Q: The target is a SnoaL-like protein from Aliidiomarina: MSMSSQDDVIQSLKNFYAKMEEANVDELNRVYADNVAFSDPVHRVDGLPALKTYLVNSIKNVSYCHFDFTHQLLNSEGGYLTWQMRFAHPKIQRGEEVVVPGVTQLKFTADGARILEHTDYYDMGAMVYEHVPVMGWLTNQVKSRMKN

The starting minibinder is: DHVSFIFLAVTAQQLIKRFANNPNLSPDDIEDIEELIEALKELRDESDDLTSEQQRLIEQLIEILEEILEANQ

In silico complex, binder last:
């Protein structure tokens, strides 16, 4: 019986993230529990007031930040949303759009009325730090040119 | 007004992936990488809320981006 409440919560979440720079952060009162646990690759945020501050600060001075939601797999306990985040900032790539694919993992409150847990997954550069062969390739390219 | 860590890191990762195996940089690519390095240095030097892990990641991103520019010389 909580599936229609969950549908409303998911639609409100999607509406907020569709155009974050235009969104009213108080709409999140209908989306998240007061004690929400929110994580992304850079930060963990506990509680709705802190989450509002974090989200506002994260998009400070962006030209836009829009999430395009592509798929979902949800049940009464929670699930997953996939998306592409499209953003632009005047100081990044001369203001051209950057697209970042990602996944959000959600857990609902027991009554399905709010999101209790929200975890974002997207690539923050982990492959760069683990890939010695990439750095070795750059070094070998330089050495190869110097031999000739 | 510093660019948020999230946007700098995801952009840096995409540029590194793009150029790590093929460092043929256009003048625009060089400008984008230099701009990103400057923004990463500003965040490192002026932010007071970076975790130790974030500081380490920023330093590594700067180093790799500088090596890409150097390899294109």
């Amino acid at each position: 019986m909580s599936m229609s409440s969950q549908d409303d919560v998911i639609q409100s979440l999607k509406n907020f993230y569709a155009k974050m720079e235009e969104a009213n952060v108080d709409e999140l009162n209908r989306v998240y529990a007061d004690n929400v646990a929110f994580s992304d690759p850079v930060h963990r945020v506990d509680g709705l007031p802190a989450l509002k501050t974090y989200l506002v600060n994260s998009i400070k001075n962006v030209s836009y930040c829009h999430f395009d939601f592509t798929h979902q797999l949800l049940n009464s306990e929670g699930g997953y949303l996939t998306w592409q985040m499209r953003f632009a900032h005047p100081k990044i790539q001369r203001g051209e759009e950057v697209v970042v694919p990602g996944v959000t993992q959600l857990k609902f409150t027991a009554d399905g009325a709010r999101i209790l847990e929200h975890t974002d997954y997207y690539d923050m550069g982990a492959m760069v730090y683990e890939h010695v062969p990439v750095m070795g390739w750059l070094t070998n390219q330089v050495k190869s040119r110097m031999k000739n | 007004d510093h660019v948020s860590f999230i946007f700098l890191a995801v952009t840096a990762q995409q540029l590194i992936k793009r150029f790590a195996n093929n460092p043929n940089l256009s003048p625009d690519d060089i400008e984008d990488i230099e701009e990103l390095i400057e923004a990463l240095k500003e965040l490192r030097d002026e932010s007071d809320d970076l975790t130790s892990e974030q500081q380490r990641l920023i330093e590594q991103l700067i180093e790799i981006l500088e090596e890409i520019l150097e390899a294109n010389q």

A: Every structure and binding outcome here is a prediction, with nothing measured.

Q: What happens when the binder's Asp1 goes to Gly and Phe7 to Ile?

A: The variant is a poorer predicted binder. Asp1 had a salt bridge to target Lys60, and Phe7 filled a hydrophobic pocket of target Ile59, Val62, Cys65, Met85 and Phe87. Either loss could matter, but the new placement is too uncertain to tell.

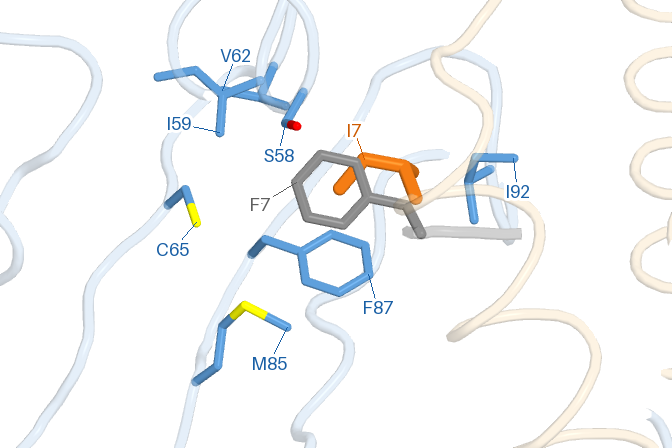
Phe7 to Ile near target Ile59, Val62 and Phe87, with the old side chain gray, the new orange and the target blue. Dashes in these pictures mark polar contacts in a single prediction; the text goes by what most predictions agree on, which may be fewer bonds.

Q: And Gln14 to Met, Asp32 to Ser and Glu67 to Leu?

A: The modelled interaction gets weaker. Met14 loses the hydrogen bond to target Val99's backbone, and Ser32 trades a salt bridge with target Arg94 for a hydrogen bond. Leu67 only grazes the target, and gains elsewhere apparently fail to compensate.

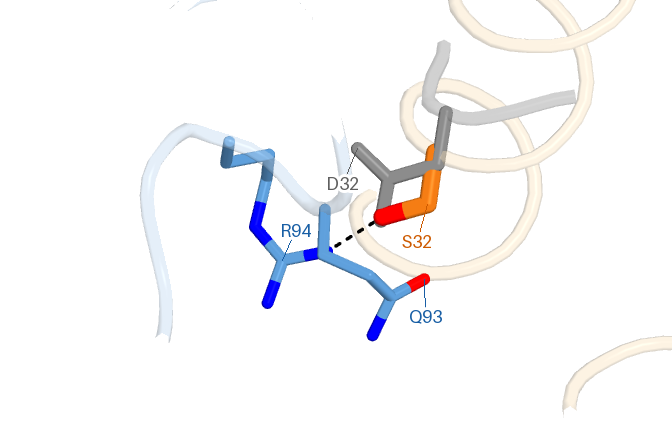
Asp32 to Ser beside target Gln93 and Arg94.

Q: What about Asn22 to Gln and Pro23 to Ile?

A: They are predicted to diminish binding. Neither original loop residue consistently touched the target, and the variant cannot be placed reliably, so contacts offer no explanation.

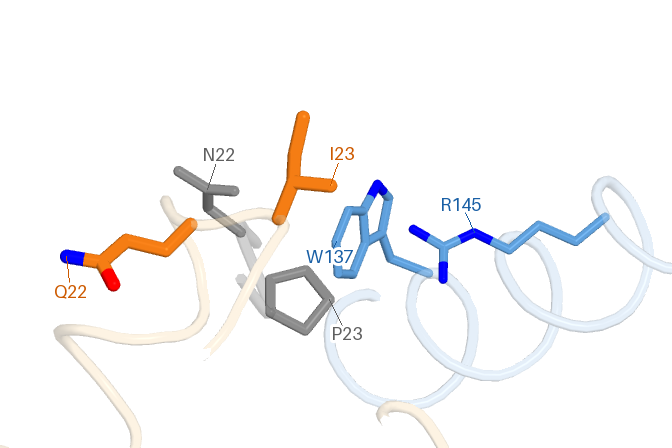
Asn22 to Gln and Pro23 to Ile, overlaid on the earlier pose, with target Trp137 and Arg145.

Q: How do Ile6 to Lys, Asp28 to Asn and Ala39 to Leu fare?

A: They are predicted to boost binding greatly, and this becomes the working design. Ile6 lay against target Val42 and Tyr122, whereas Lys6 only brushes Ser58, Tyr122 and Met124 there. Asn28 stays against target Arg94, and the longer Leu39 newly reaches target Lys91. The binder also shifts, and no single substitution can take the credit.

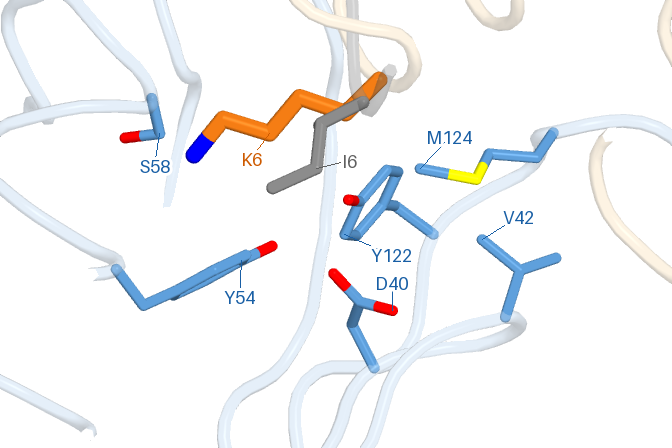
Ile6 to Lys among target Asp40, Val42, Ser58 and Tyr122.

Q: From there, what of Phe5 to Leu, Phe7 to Gly and Gln14 to His?

A: This variant is predicted to bind far worse. Phe5 rested on target Val42, Gln14 bonded to target Val99, and glycine leaves nothing to fill Phe7's pocket. An empty pocket is a plausible cause, though the new pose is unreliable.

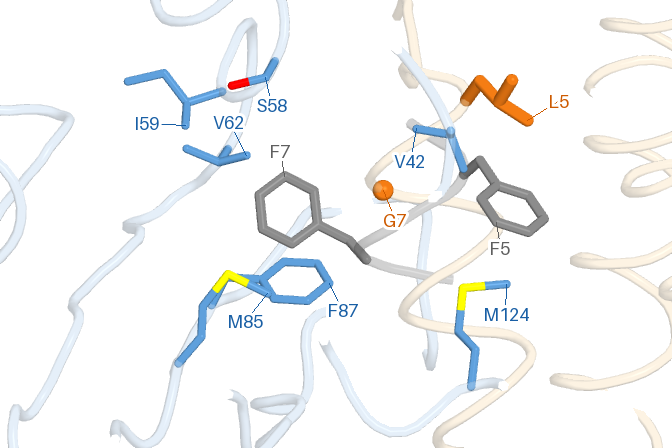
Phe5 to Leu and Phe7 to Gly near target Val42, Ile59 and Phe87.

Q: Glu31 to Pro, Asp32 to Ser and Leu57 to Val?

A: The set is predicted to be very damaging. Pro31 leaves target Arg94, Ser32 loses the salt bridge to it, and the shorter Val57 no longer reaches target Ala126 and Tyr129. Proline may also distort the second helix.

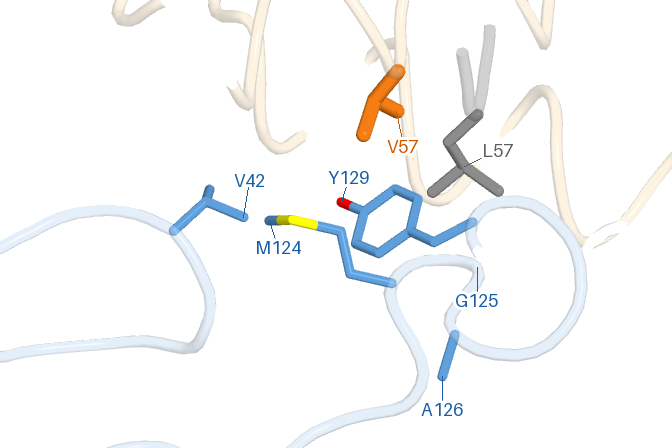
Leu57 to Val near target Ala126 and Tyr129.

Q: What follows from Gln13 to Val and Lys17 to Arg?

A: They are predicted to be tolerated, with little change, and are not kept. Val13 loses a hydrogen bond to target Tyr129 but still meets target Asp123 and Met124. Arg17 preserves the salt bridge to Asp123, suggesting either positive side chain serves.

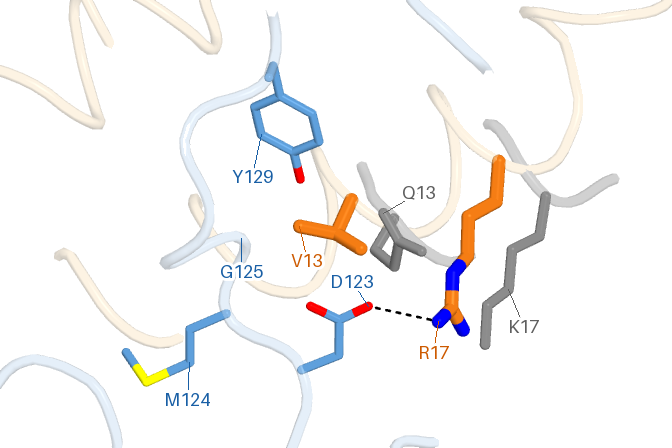
Gln13 to Val and Lys17 to Arg beside target Asp123, Met124 and Tyr129.

Q: Suppose Phe7 goes to Ile, Gln60 to Lys and Glu67 to Asp?

A: Predicted binding gets worse. Ile7 reaches only target Val62 and Phe87, probably underfilling the pocket. Lys60 loses the hydrogen bond to target Tyr129's backbone, and Asp67 stays peripheral. The shifted binder does gain a salt bridge from Lys6 to target Asp40.

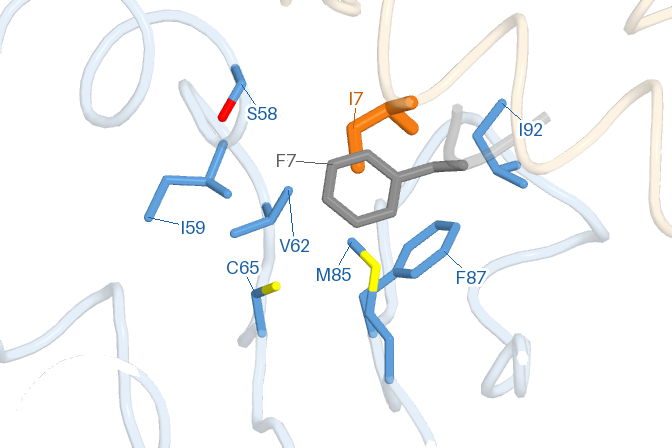
Phe7 to Ile among target Ile59, Val62, Met85 and Phe87.

Q: And Lys6 to Val, Asn28 to Gln and Glu31 to Met?

A: The modelled interaction gets much weaker. Val6 sits more firmly against target Tyr122 and Met124, but cannot pair with the nearby Asp40. Gln28 keeps its contact with target Arg94, while Met31 loses it. Either lost charge could contribute.

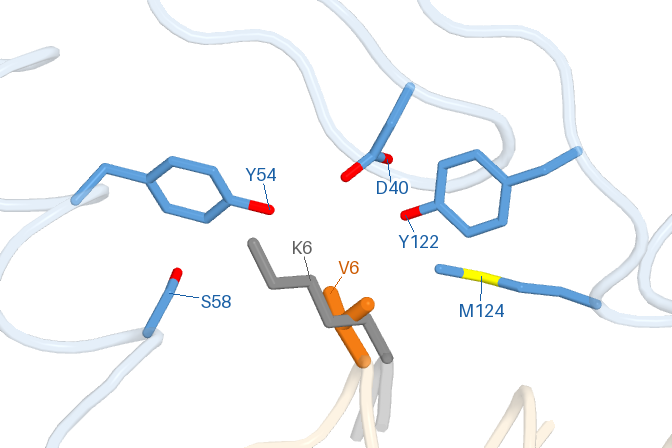
Lys6 to Val near target Asp40, Tyr122 and Met124.

Q: How about Lys6 to Phe and Leu39 to Phe?

A: The result is a much poorer predicted binder. Phe6 meets target Met85 and Tyr122, and Phe39 extends from target Lys91 to His89 and Ile92. However, the binder moves, and its Leu57 and Ile64 leave target Tyr129. The bulky rings may push the third helix out of position.

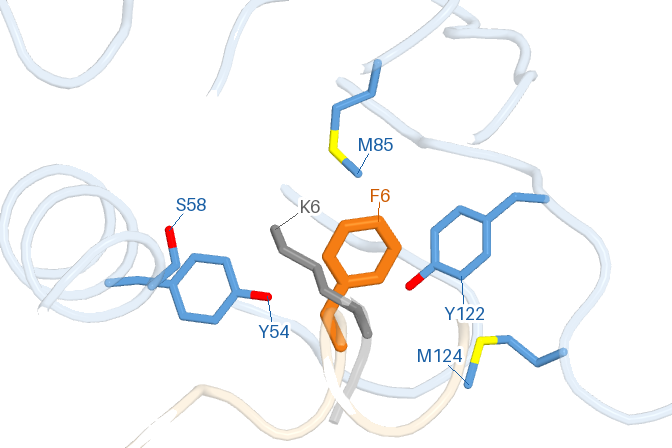
Lys6 to Phe near target Met85, Tyr122 and Met124.

Q: Asp1 to Thr, Lys6 to Ile and Glu35 to Tyr?

A: These are predicted to diminish binding sharply. Thr1 gains a backbone hydrogen bond to target Lys91, while Tyr35 loses a light touch with it. Ile6 settles against target Tyr122 and Met124. Closer hydrophobic contact at position 6 again accompanies a loss, hinting that lysine's charge or flexibility matters.

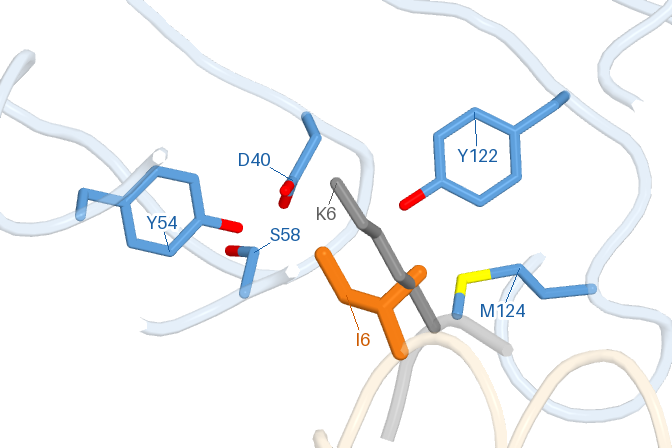
Lys6 to Ile near target Asp40, Tyr122 and Met124.

Q: What do Thr11 to Arg, Lys17 to Glu and Arg56 to His do?

A: They are predicted to be highly damaging. Arg11 keeps target Ile92 and adds a hydrogen bond to target Gln93, but the binder shifts. Glu17 puts a negative charge beside target Asp123, and His56 loses a salt bridge to target Glu130. These acidic residues probably favor positive partners.

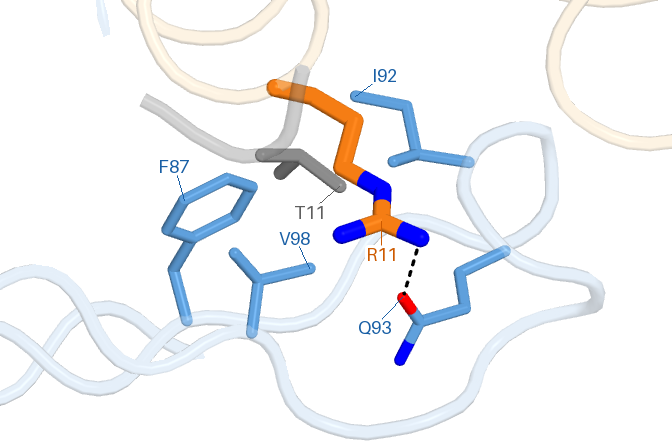
Thr11 to Arg beside target Ile92, Gln93 and Val98.

Q: And Ala20 to Gln with Glu35 to Asp?

A: This is a better predicted binder, and it becomes the working design. Position 20 makes no consistent contact before or after, and Asp35 skims target Lys91 as glutamate did. The contacts do not explain the gain.

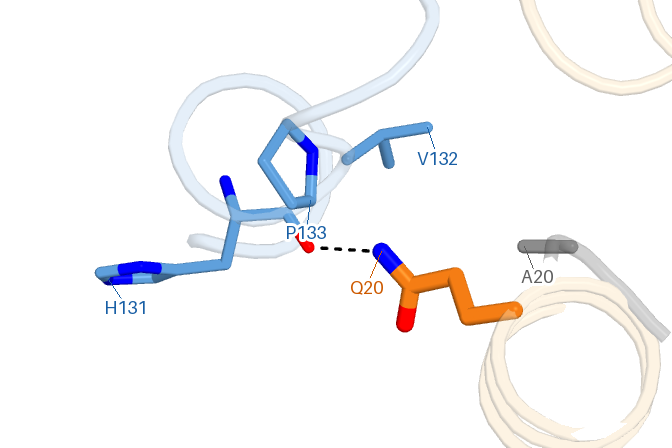
Ala20 to Gln with target His131, Val132 and Pro133.

Q: On that design, what about Lys6 to Val and Gln14 to Met?

A: The pair is predicted to bind worse. Lys6 lightly touched several target residues, including Asp40, Tyr54 and Ser58, whereas Val6 meets just Tyr122. Met14 cannot keep the hydrogen bond to target Val99. The binder shifts, and backbone hydrogen bonds to target Asn61 and Val42 also go.

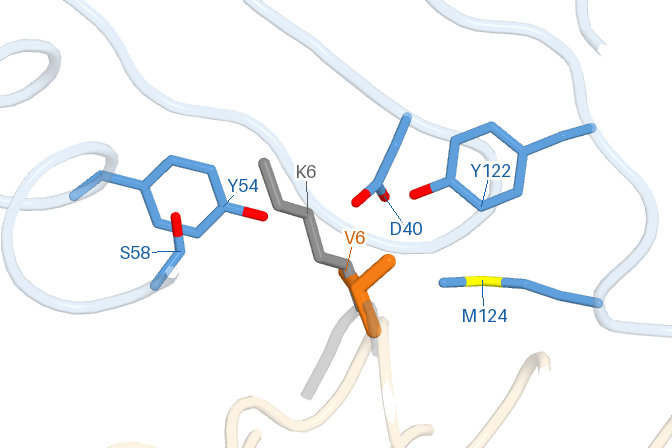
Lys6 to Val among target Asp40, Tyr54, Ser58 and Tyr122.

Q: Phe5 to Trp, Gln14 to Tyr and Glu38 to Lys?

A: The modelled interaction weakens greatly. Trp5 keeps target Val42 but loses Met124, and Tyr14 loses the hydrogen bond to target Val99. Lys38 reverses a charge that paired with target Lys91. With the pose moving too, the causes cannot be separated.

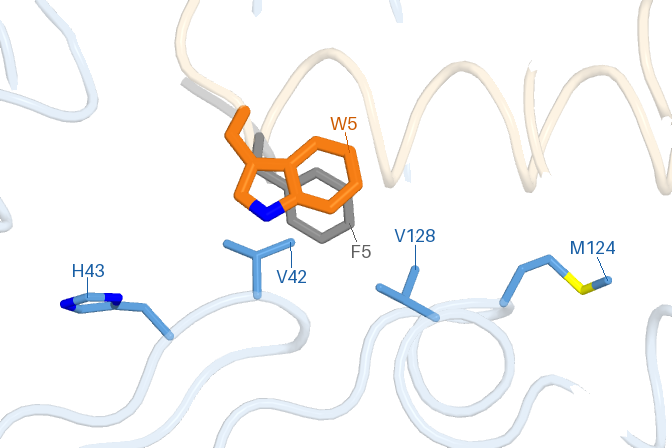
Phe5 to Trp near target Val42, His43 and Met124.

Q: What comes of Leu8 to Glu, Gln13 to Leu and Arg18 to Tyr?

A: They make a far poorer predicted binder. Glu8 brings a charge near the hydrophobic target Ile92, which may be unfavorable. Leu13 keeps only Met124 from the target stretch between Asp123 and Val128, and Tyr18 loses a faint contact with target Gln93. The pose also shifts.

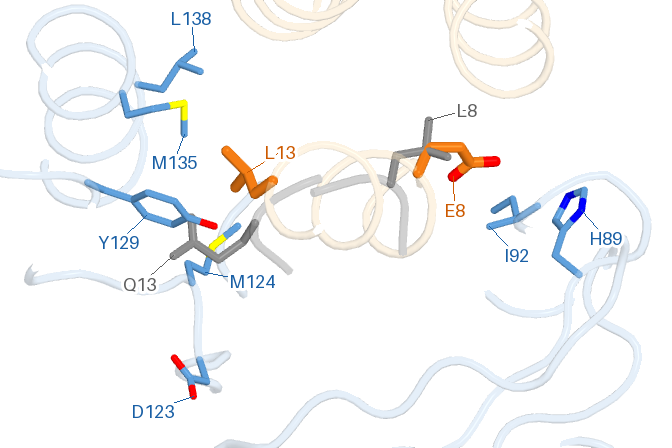
Leu8 to Glu and Gln13 to Leu near target His89, Ile92 and Met124.

Q: And Phe5 to Val, Asp35 to Gln and Ile64 to Phe?

A: Predicted binding is about the same, so the working design stays. Val5 retains target Val42 without Met124, Gln35 still skims target Lys91, and Phe64 loses target Tyr129 and Val132. Those contacts may be dispensable, or offset by Lys6 settling against target Tyr122.

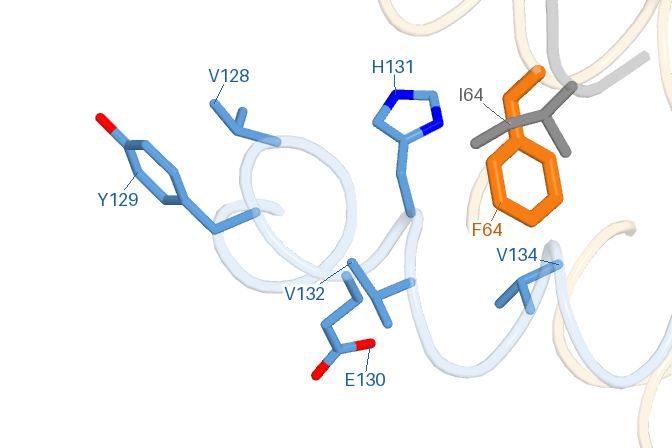
Ile64 to Phe near target Tyr129 and Val132.

Q: Which design comes out best overall?

A: The one carrying Ile6 to Lys, Ala20 to Gln, Asp28 to Asn, Glu35 to Asp and Ala39 to Leu. It is predicted to bind far better than the start, with a confidently modelled interface.

Its sequence is: DHVSFKFLAVTAQQLIKRFQNNPNLSPNDIEDIEDLIELLKELRDESDDLTSEQQRLIEQLIEILEEILEANQ

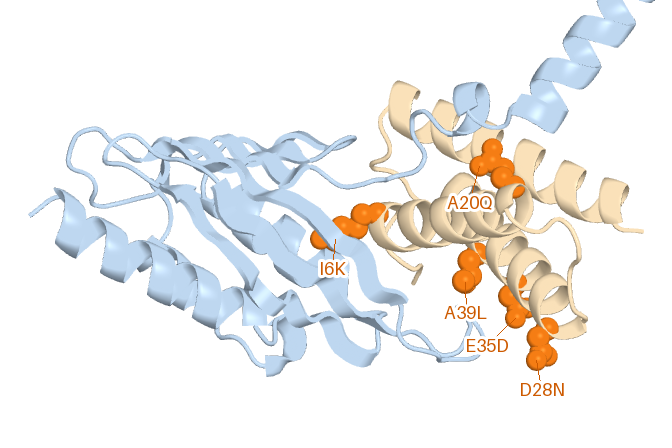
The final complex, target pale blue and binder pale orange, with side chains that differ from the start as orange spheres.

Q: What does this target want from a binder?

A: The predictions favor a first helix with Phe7 filling the hydrophobic pocket and Val10 against target Phe87, Val100 and Tyr122. Polar partners surround that core: Gln14 for target Val99's backbone, lysine or arginine at 17 for target Asp123, and lysine at 6 near target Asp40.

On the second helix, they favor Asp32 for target Arg94, with Glu38 and Leu39 at target Lys91. On the third, Gln54 bonds to target Val42 and His43, and Leu57 rests on target Ala126.

They disfavor smaller side chains at 7, hydrophobic ones at 6, losing Gln14's hydrogen bond, and reversed charges at 17 or 38. Since substitutions always came in groups, each preference remains an inference.